Student: The target is the PucR C-terminal helix-turn-helix domain-containing protein from Dorea.

Target sequence: MGKSTPVFQVHHSYESALTAINTLTNTSENFALFDDLTLQLILSSVTDDTRNHFLQKTISGLSTQDLDIIKVYFSEDMSLIRTCGKLYLHKNTLQYKLNRIHKITGLNPRKFQDAVLLYLAVLLRTNL

Starting minibinder sequence: SRRRRISRDMQRTARFILRLLASGLRNARERADAFARLIREEEGDEENEEEAAALLDKFLRIFQ

Every structure and every effect on binding discussed here is a computational prediction, not a measurement.

In the first round, could F63→R give the binder a tighter hold on the target?

Tutor: No, the predicted hold is far looser. F63, in the binder's third helix, rests against the target's T50, H53 and F54. Arginine cannot be placed with confidence, so its contacts are unknown, but a flexible, charged chain is probably a poor replacement for a ring among aromatic neighbours. The starting design remains the parent sequence.

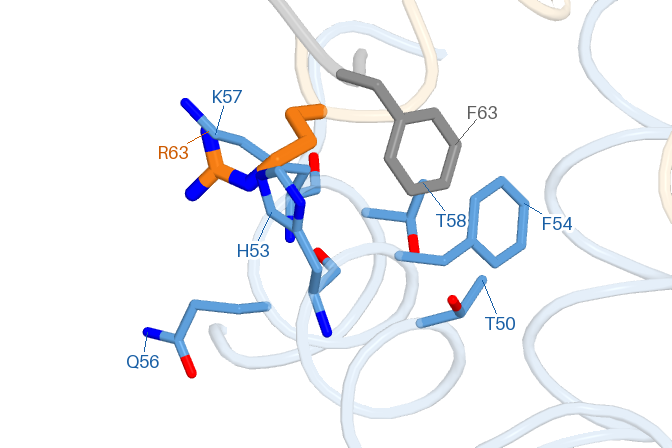
F63→R laid onto the parent's pose near target T50, H53 and F54, with the old side chain gray, the new one orange and target residues blue. Dashes in these pictures mark polar contacts in a single prediction; the text follows the consensus of the predictions, so the two can differ.

Student: Would F63→L strengthen how the binder grips the target?

Tutor: No, it weakens the predicted grip. Leucine makes a backbone hydrogen bond to target H53 but loses the ring's packing. The pose shifts, bringing binder I62 against target T58. Being hydrophobic does not seem to be enough here.

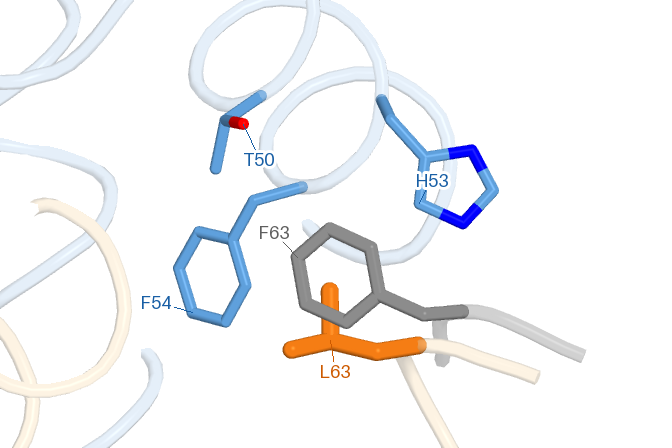
F63→L beside target T50, H53 and F54.

Student: Is a variant with L38→R, E49→A and L55→T predicted to bind less well than the parent sequence?

Tutor: No; far better binding is predicted, and all three are carried forward. Binder positions 38, in helix 2, and 49, in helix 3, have no lasting target contact before or after. In helix 3, the smaller T55 keeps leucine's contacts with target Q113 and V116 but lets go of L117. The pose shifts, and binder E51 meets target F112. The helix may sit more comfortably, but no single substitution can take the credit.

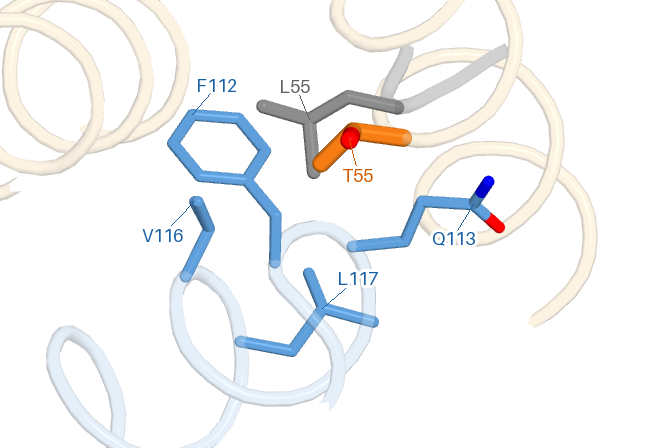
L55→T with target F112, Q113, V116 and L117.

Student: Should M10→Y be included in affinity maturation?

Tutor: No; it seems to undermine predicted binding severely. M10, in binder helix 1, fits among target F74, F112, A115, V116 and Y119. Tyrosine loses F74 and A115, which suggests that a rigid ring cannot follow the flexible methionine into this hydrophobic recess.

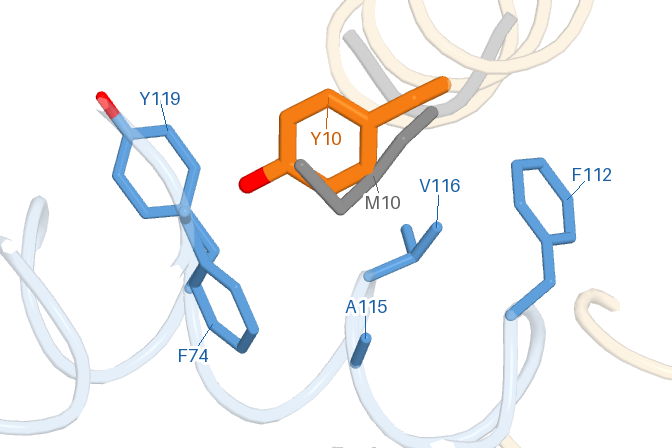
M10→Y among target F74, F112, A115, V116 and Y119.

Student: With A22→L, is the binder predicted to become less sticky toward the target?

Tutor: Yes, much less sticky in the prediction. A22, in binder helix 1, only grazes target I42, S45 and V46. Leucine presses against I42 and S45, and binder S7 gains a hydrogen bond to target D77, but binder L21 loses target V46. The extra bulk may prop its neighbour away from the surface.

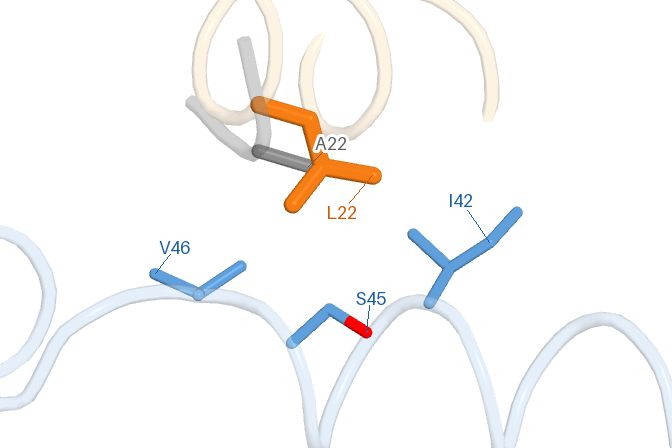
A22→L next to target I42, S45 and V46.

Student: Could F59→I give the binder a tighter hold?

Tutor: No, the computed hold is far looser. In binder helix 3, both residues touch target F54 and L117, so the contacts alone do not explain it. A broad, flat ring may fill that space better than a branched chain.

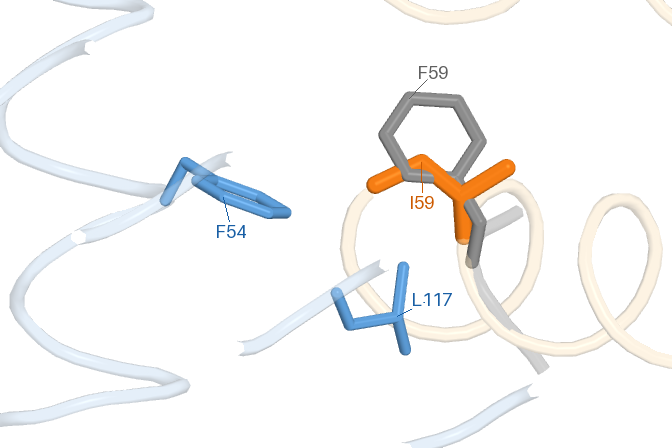
F59→I with target F54 and L117.

Student: Would L21→H strengthen the binder's grip?

Tutor: No, it is predicted to weaken the grip greatly. L21, in binder helix 1, lies against target V46 and T50, whereas the histidine variant has no reliable placement. A polar ring plausibly suits the methyl groups of those target residues less well than leucine does.

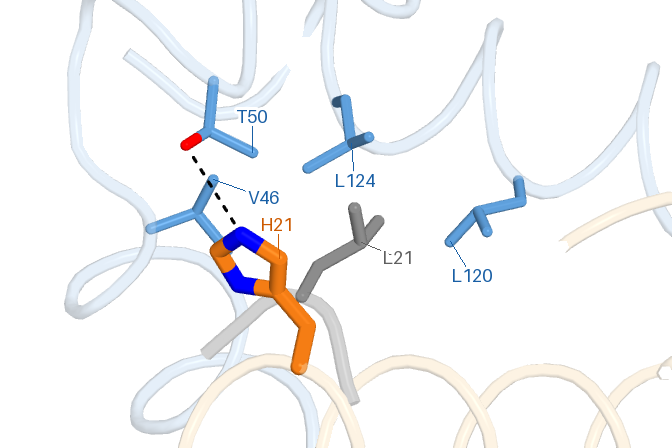
L21→H near target V46, T50, L120 and L124.

Student: Would the S1→H variant be predicted to bind less well than the parent sequence?

Tutor: No, comparable binding is expected. This position lies in a loop at the start of the binder, where neither residue keeps in touch with the target. The parent sequence retains serine.

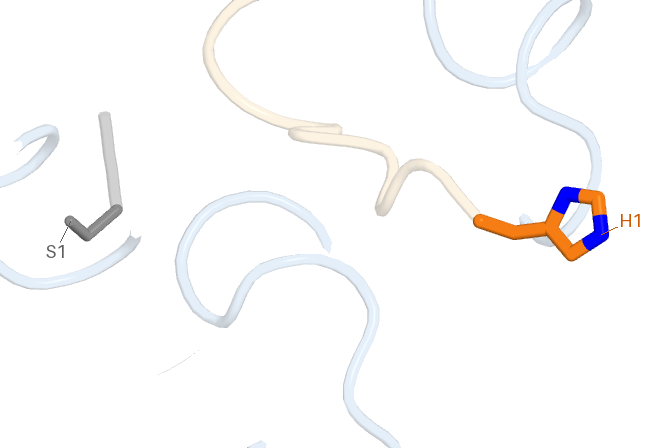
S1→H, with the old binder laid onto the new pose and no target residue close enough to draw.

Student: Should F63→T go forward into affinity maturation?

Tutor: No; it seems to reduce modelled binding. Like leucine, threonine makes a backbone hydrogen bond to target H53 without replacing the ring's packing. The pose shifts, and binder K58 settles against target L107 and D114. However, binder M10 and A14 lose target Y119, and binder T13 loses target V116. The ring may therefore help to seat the other binding helix too.

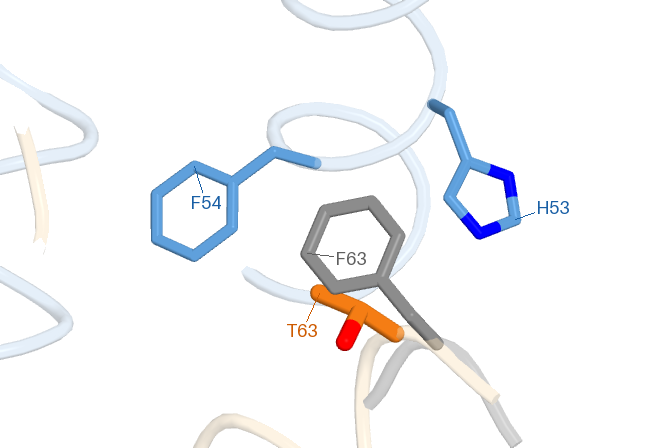
F63→T near target H53 and F54, with the old binder laid onto the new pose.

Student: Is L21→I expected to make the binder less sticky?

Tutor: Yes, it is predicted to be less sticky. Isoleucine still meets target V46 and T50, and binder R3 gains a contact with target D77, so the contacts offer no clear cause. Branching nearer the backbone may fit this spot, or the helix itself, less well.

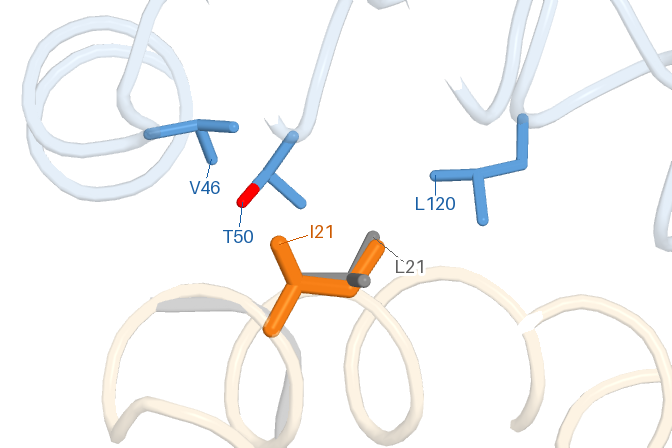
L21→I near target V46, T50 and L120, with the old binder laid onto the new pose.

Student: Could R19→S tighten the binder's hold on the target?

Tutor: Yes, a tighter hold is predicted, and S19 joins the parent sequence. R19, in binder helix 1, leans on target I42, while serine makes no persistent contact. A lost contact does not itself explain a gain, though a long, charged chain may be costly to keep beside a hydrophobic residue.

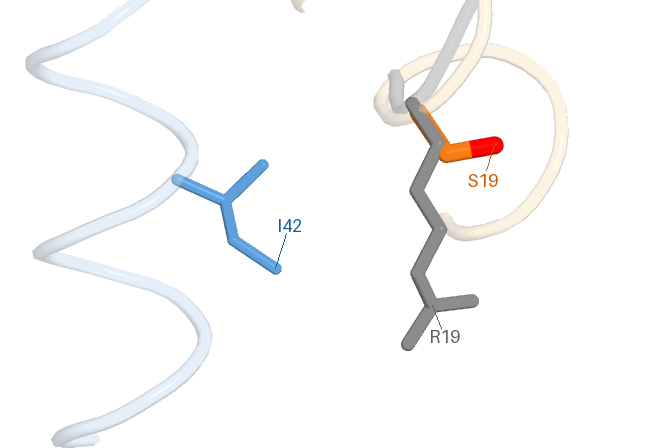
R19→S beside target I42.

Student: Would E51→D strengthen the grip?

Tutor: No, predicted binding stays roughly where it is. Both acidic residues, in binder helix 3, lie against target F112, so shortening the chain by one carbon seems to matter little. The parent sequence keeps E51.

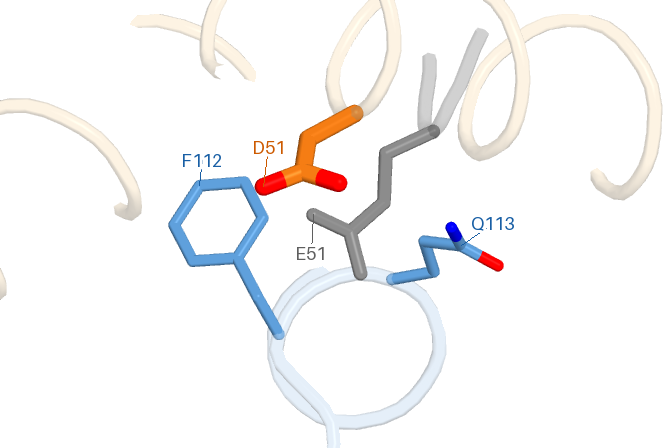
E51→D with target F112 and Q113.

Student: Would one expect weaker binding from the S7→M variant?

Tutor: No; one would expect better binding, and this becomes the parent sequence. S7, in binder helix 1, touches target D77 and hydrogen-bonds to it. Methionine exchanges that for packing against target F74, M78 and Y119. Hydrogen bonds also appear from binder R3 to the backbone of target M78, and from binder E51 to target Q113. Reaching the hydrophobic patch, with these added bonds, probably outweighs the lost polar contact.

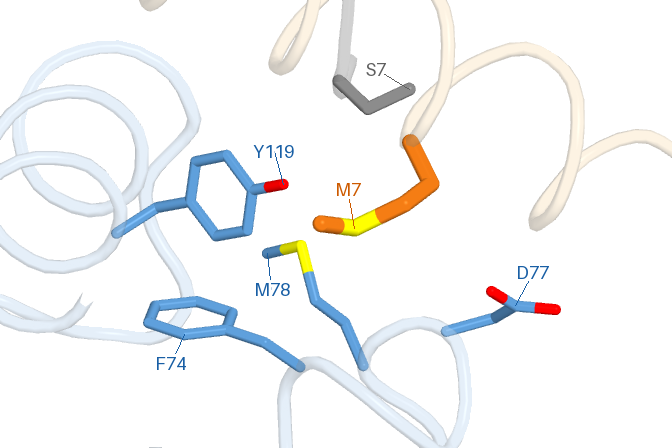
S7→M among target F74, D77, M78 and Y119.

Student: Does L21→N belong in affinity maturation?

Tutor: No; it seems to undermine predicted binding badly. Asparagine still touches target V46 and T50 and adds a hydrogen bond to T50, while binder R15 gains a salt bridge with target D35. Those gains do not account for the result. Taking a polar amide out of water may cost more than its new bond repays, in keeping with the histidine round.

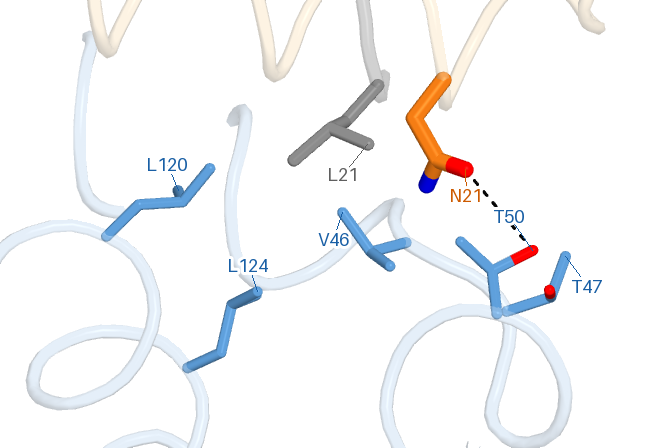
L21→N near target V46, T47, T50, L120 and L124.

Student: With Q11→M, A14→Y and R15→M together, is the binder predicted to become less sticky?

Tutor: Yes, far less sticky, as modelled. All three sit in binder helix 1. Position 11 trades target Y119 for F31. Y14 keeps target Y119 and adds V116 and L120, while M15 keeps target F34 and adds I21 and F31. Binder K58 also gains packing against target D114.

However, binder R3 loses its hydrogen bond to target M78 and its contact with S79, and binder M7 also parts from M78. Added bulk may lever the start of the helix away, but the blame cannot be assigned to any one substitution.

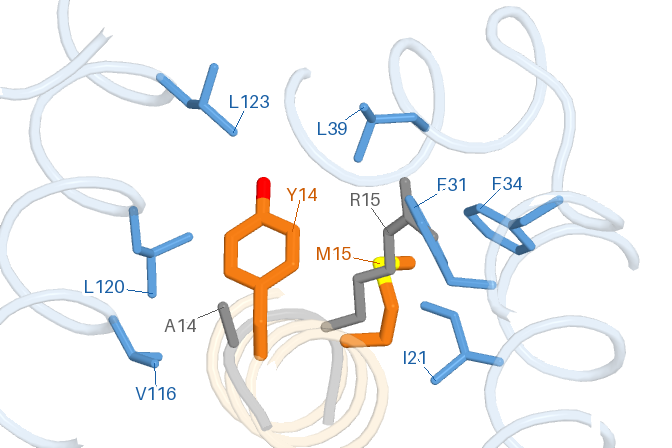
R15→M and A14→Y with target I21, F31, F34, V116 and L120.

Student: Could I62→A give the binder a tighter hold?

Tutor: No, the predicted hold stays similar, and I62 remains. In binder helix 3, isoleucine lies against target F54 and K57 and makes a backbone hydrogen bond to H53. Alanine has only a backbone hydrogen bond to target K57. Meanwhile, binder L21 swaps target V46 for F54, and binder F63 swaps target T50 and H53 for K57. This rearrangement may make up for the smaller side chain.

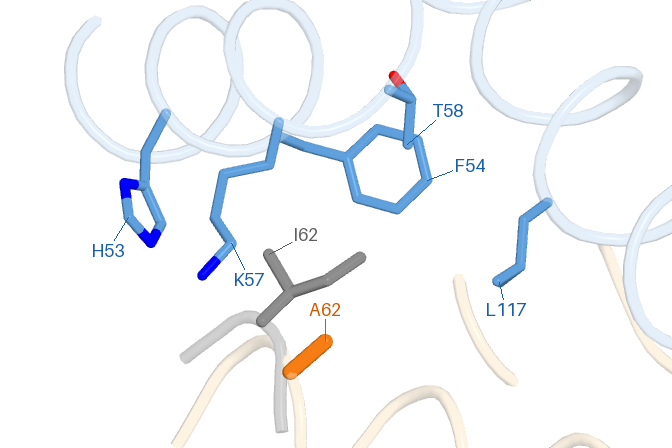
I62→A near target H53, F54, K57, T58 and L117.

Student: Would F63→D strengthen how the binder grips the target?

Tutor: No, it sharply weakens the computed grip. Aspartate finds no stable contact in place of the ring's packing against target T50, H53 and F54. The pose shifts, binder L21 loses target V46, and binder I62 loses both target F54 and its backbone hydrogen bond to H53. As in the other rounds at this position, the missing ring is the likely cause, and a charge probably makes matters worse.

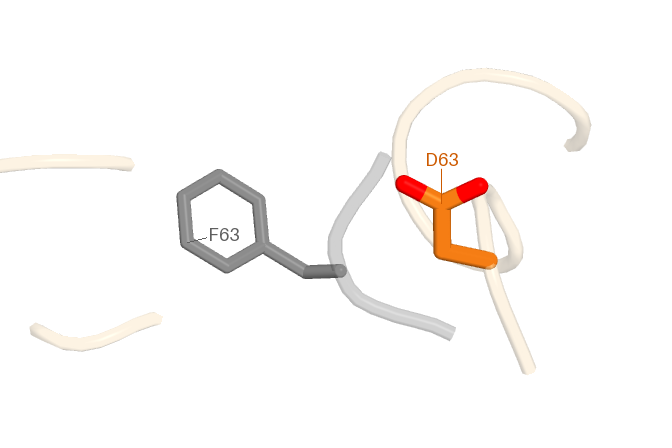
F63→D, with the old binder laid onto the new pose and no target residue near enough to show.

Student: Is the D9→E variant predicted to bind less well than the parent sequence?

Tutor: No, the predicted binding is comparable. In binder helix 1, either residue touches target F112 and carries the same charge, so the extra length appears to add little. D9 stays.

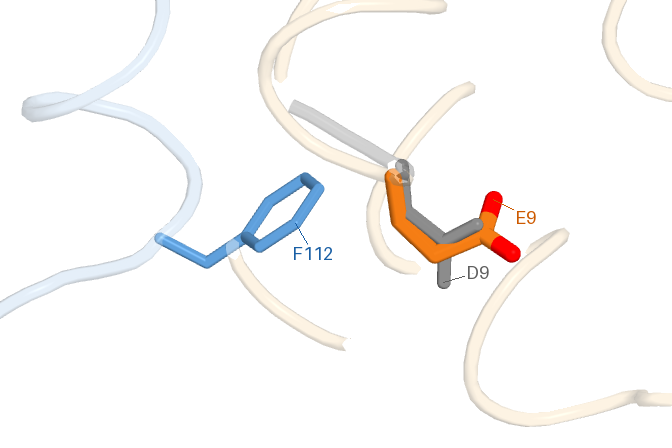
D9→E beside target F112.

Student: Should M10→G be taken into affinity maturation?

Tutor: No; it seems to cause a large drop in predicted binding. Methionine nestles among target F74, F112, A115 and V116, while glycine merely brushes F112 and V116. Binder M7 picks up target F112, but binder D9 loses it, and binder R3 loses target M78 and S79. Glycine probably leaves the recess unfilled and may also loosen the helix.

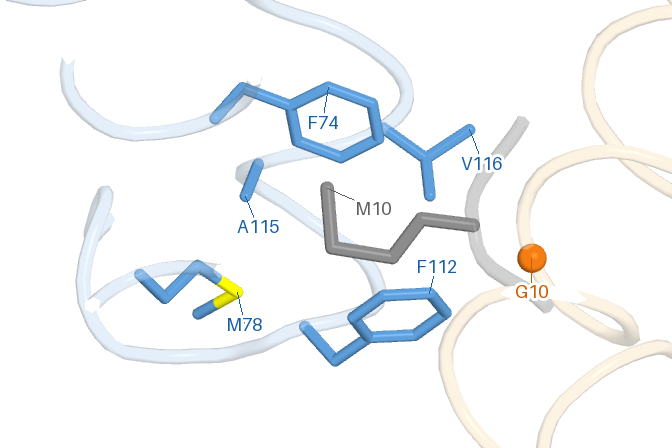
M10→G among target F74, M78, F112, A115 and V116.

Student: Which design comes out best overall?

Tutor: It is the parent sequence carrying S7→M, R19→S, L38→R, E49→A and L55→T. It is predicted to bind far better than the starting design, and its interface is modelled with confidence.

Final sequence: SRRRRIMRDMQRTARFILSLLASGLRNARERADAFARRIREEEGDEENAEEAAATLDKFLRIFQ

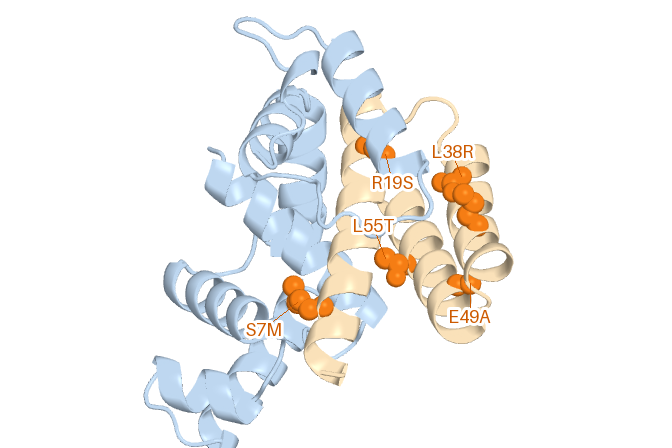
The whole final complex, with the target pale blue, the binder pale orange and side chains that differ from the start as orange spheres.

Student: What does this target want from a binder?

Tutor: The predictions favor well-fitted hydrophobic side chains along binder helices 1 and 3. In helix 1, that means methionine at 7 for target F74, M78 and Y119, methionine at 10 for target F74, F112, A115 and V116, and leucine at 21 for target V46 and T50. In helix 3, it means phenylalanine at 59 for target F54 and L117, and at 63 for target T50, H53 and F54.

Binder I17 and L18 add packing around target L120, and binder K58 forms a salt bridge with target D114, though no round tests these positions. The predictions also favor serine over arginine at binder position 19, and R38, A49 and T55 as a set. Binder positions 1, 9, 51 and 62 tolerate the substitutions tried.

The predictions disfavor replacing the binder's ring at 59 or 63, above all with a charge at 63, and putting tyrosine or glycine at 10. They also count against a polar or differently branched residue at 21, leucine's bulk at 22, and the combined changes at 11, 14 and 15. Extra contacts do not guarantee better predicted binding: what seems to matter is that each side chain suits its patch in shape and polarity while leaving the rest of the interface seated.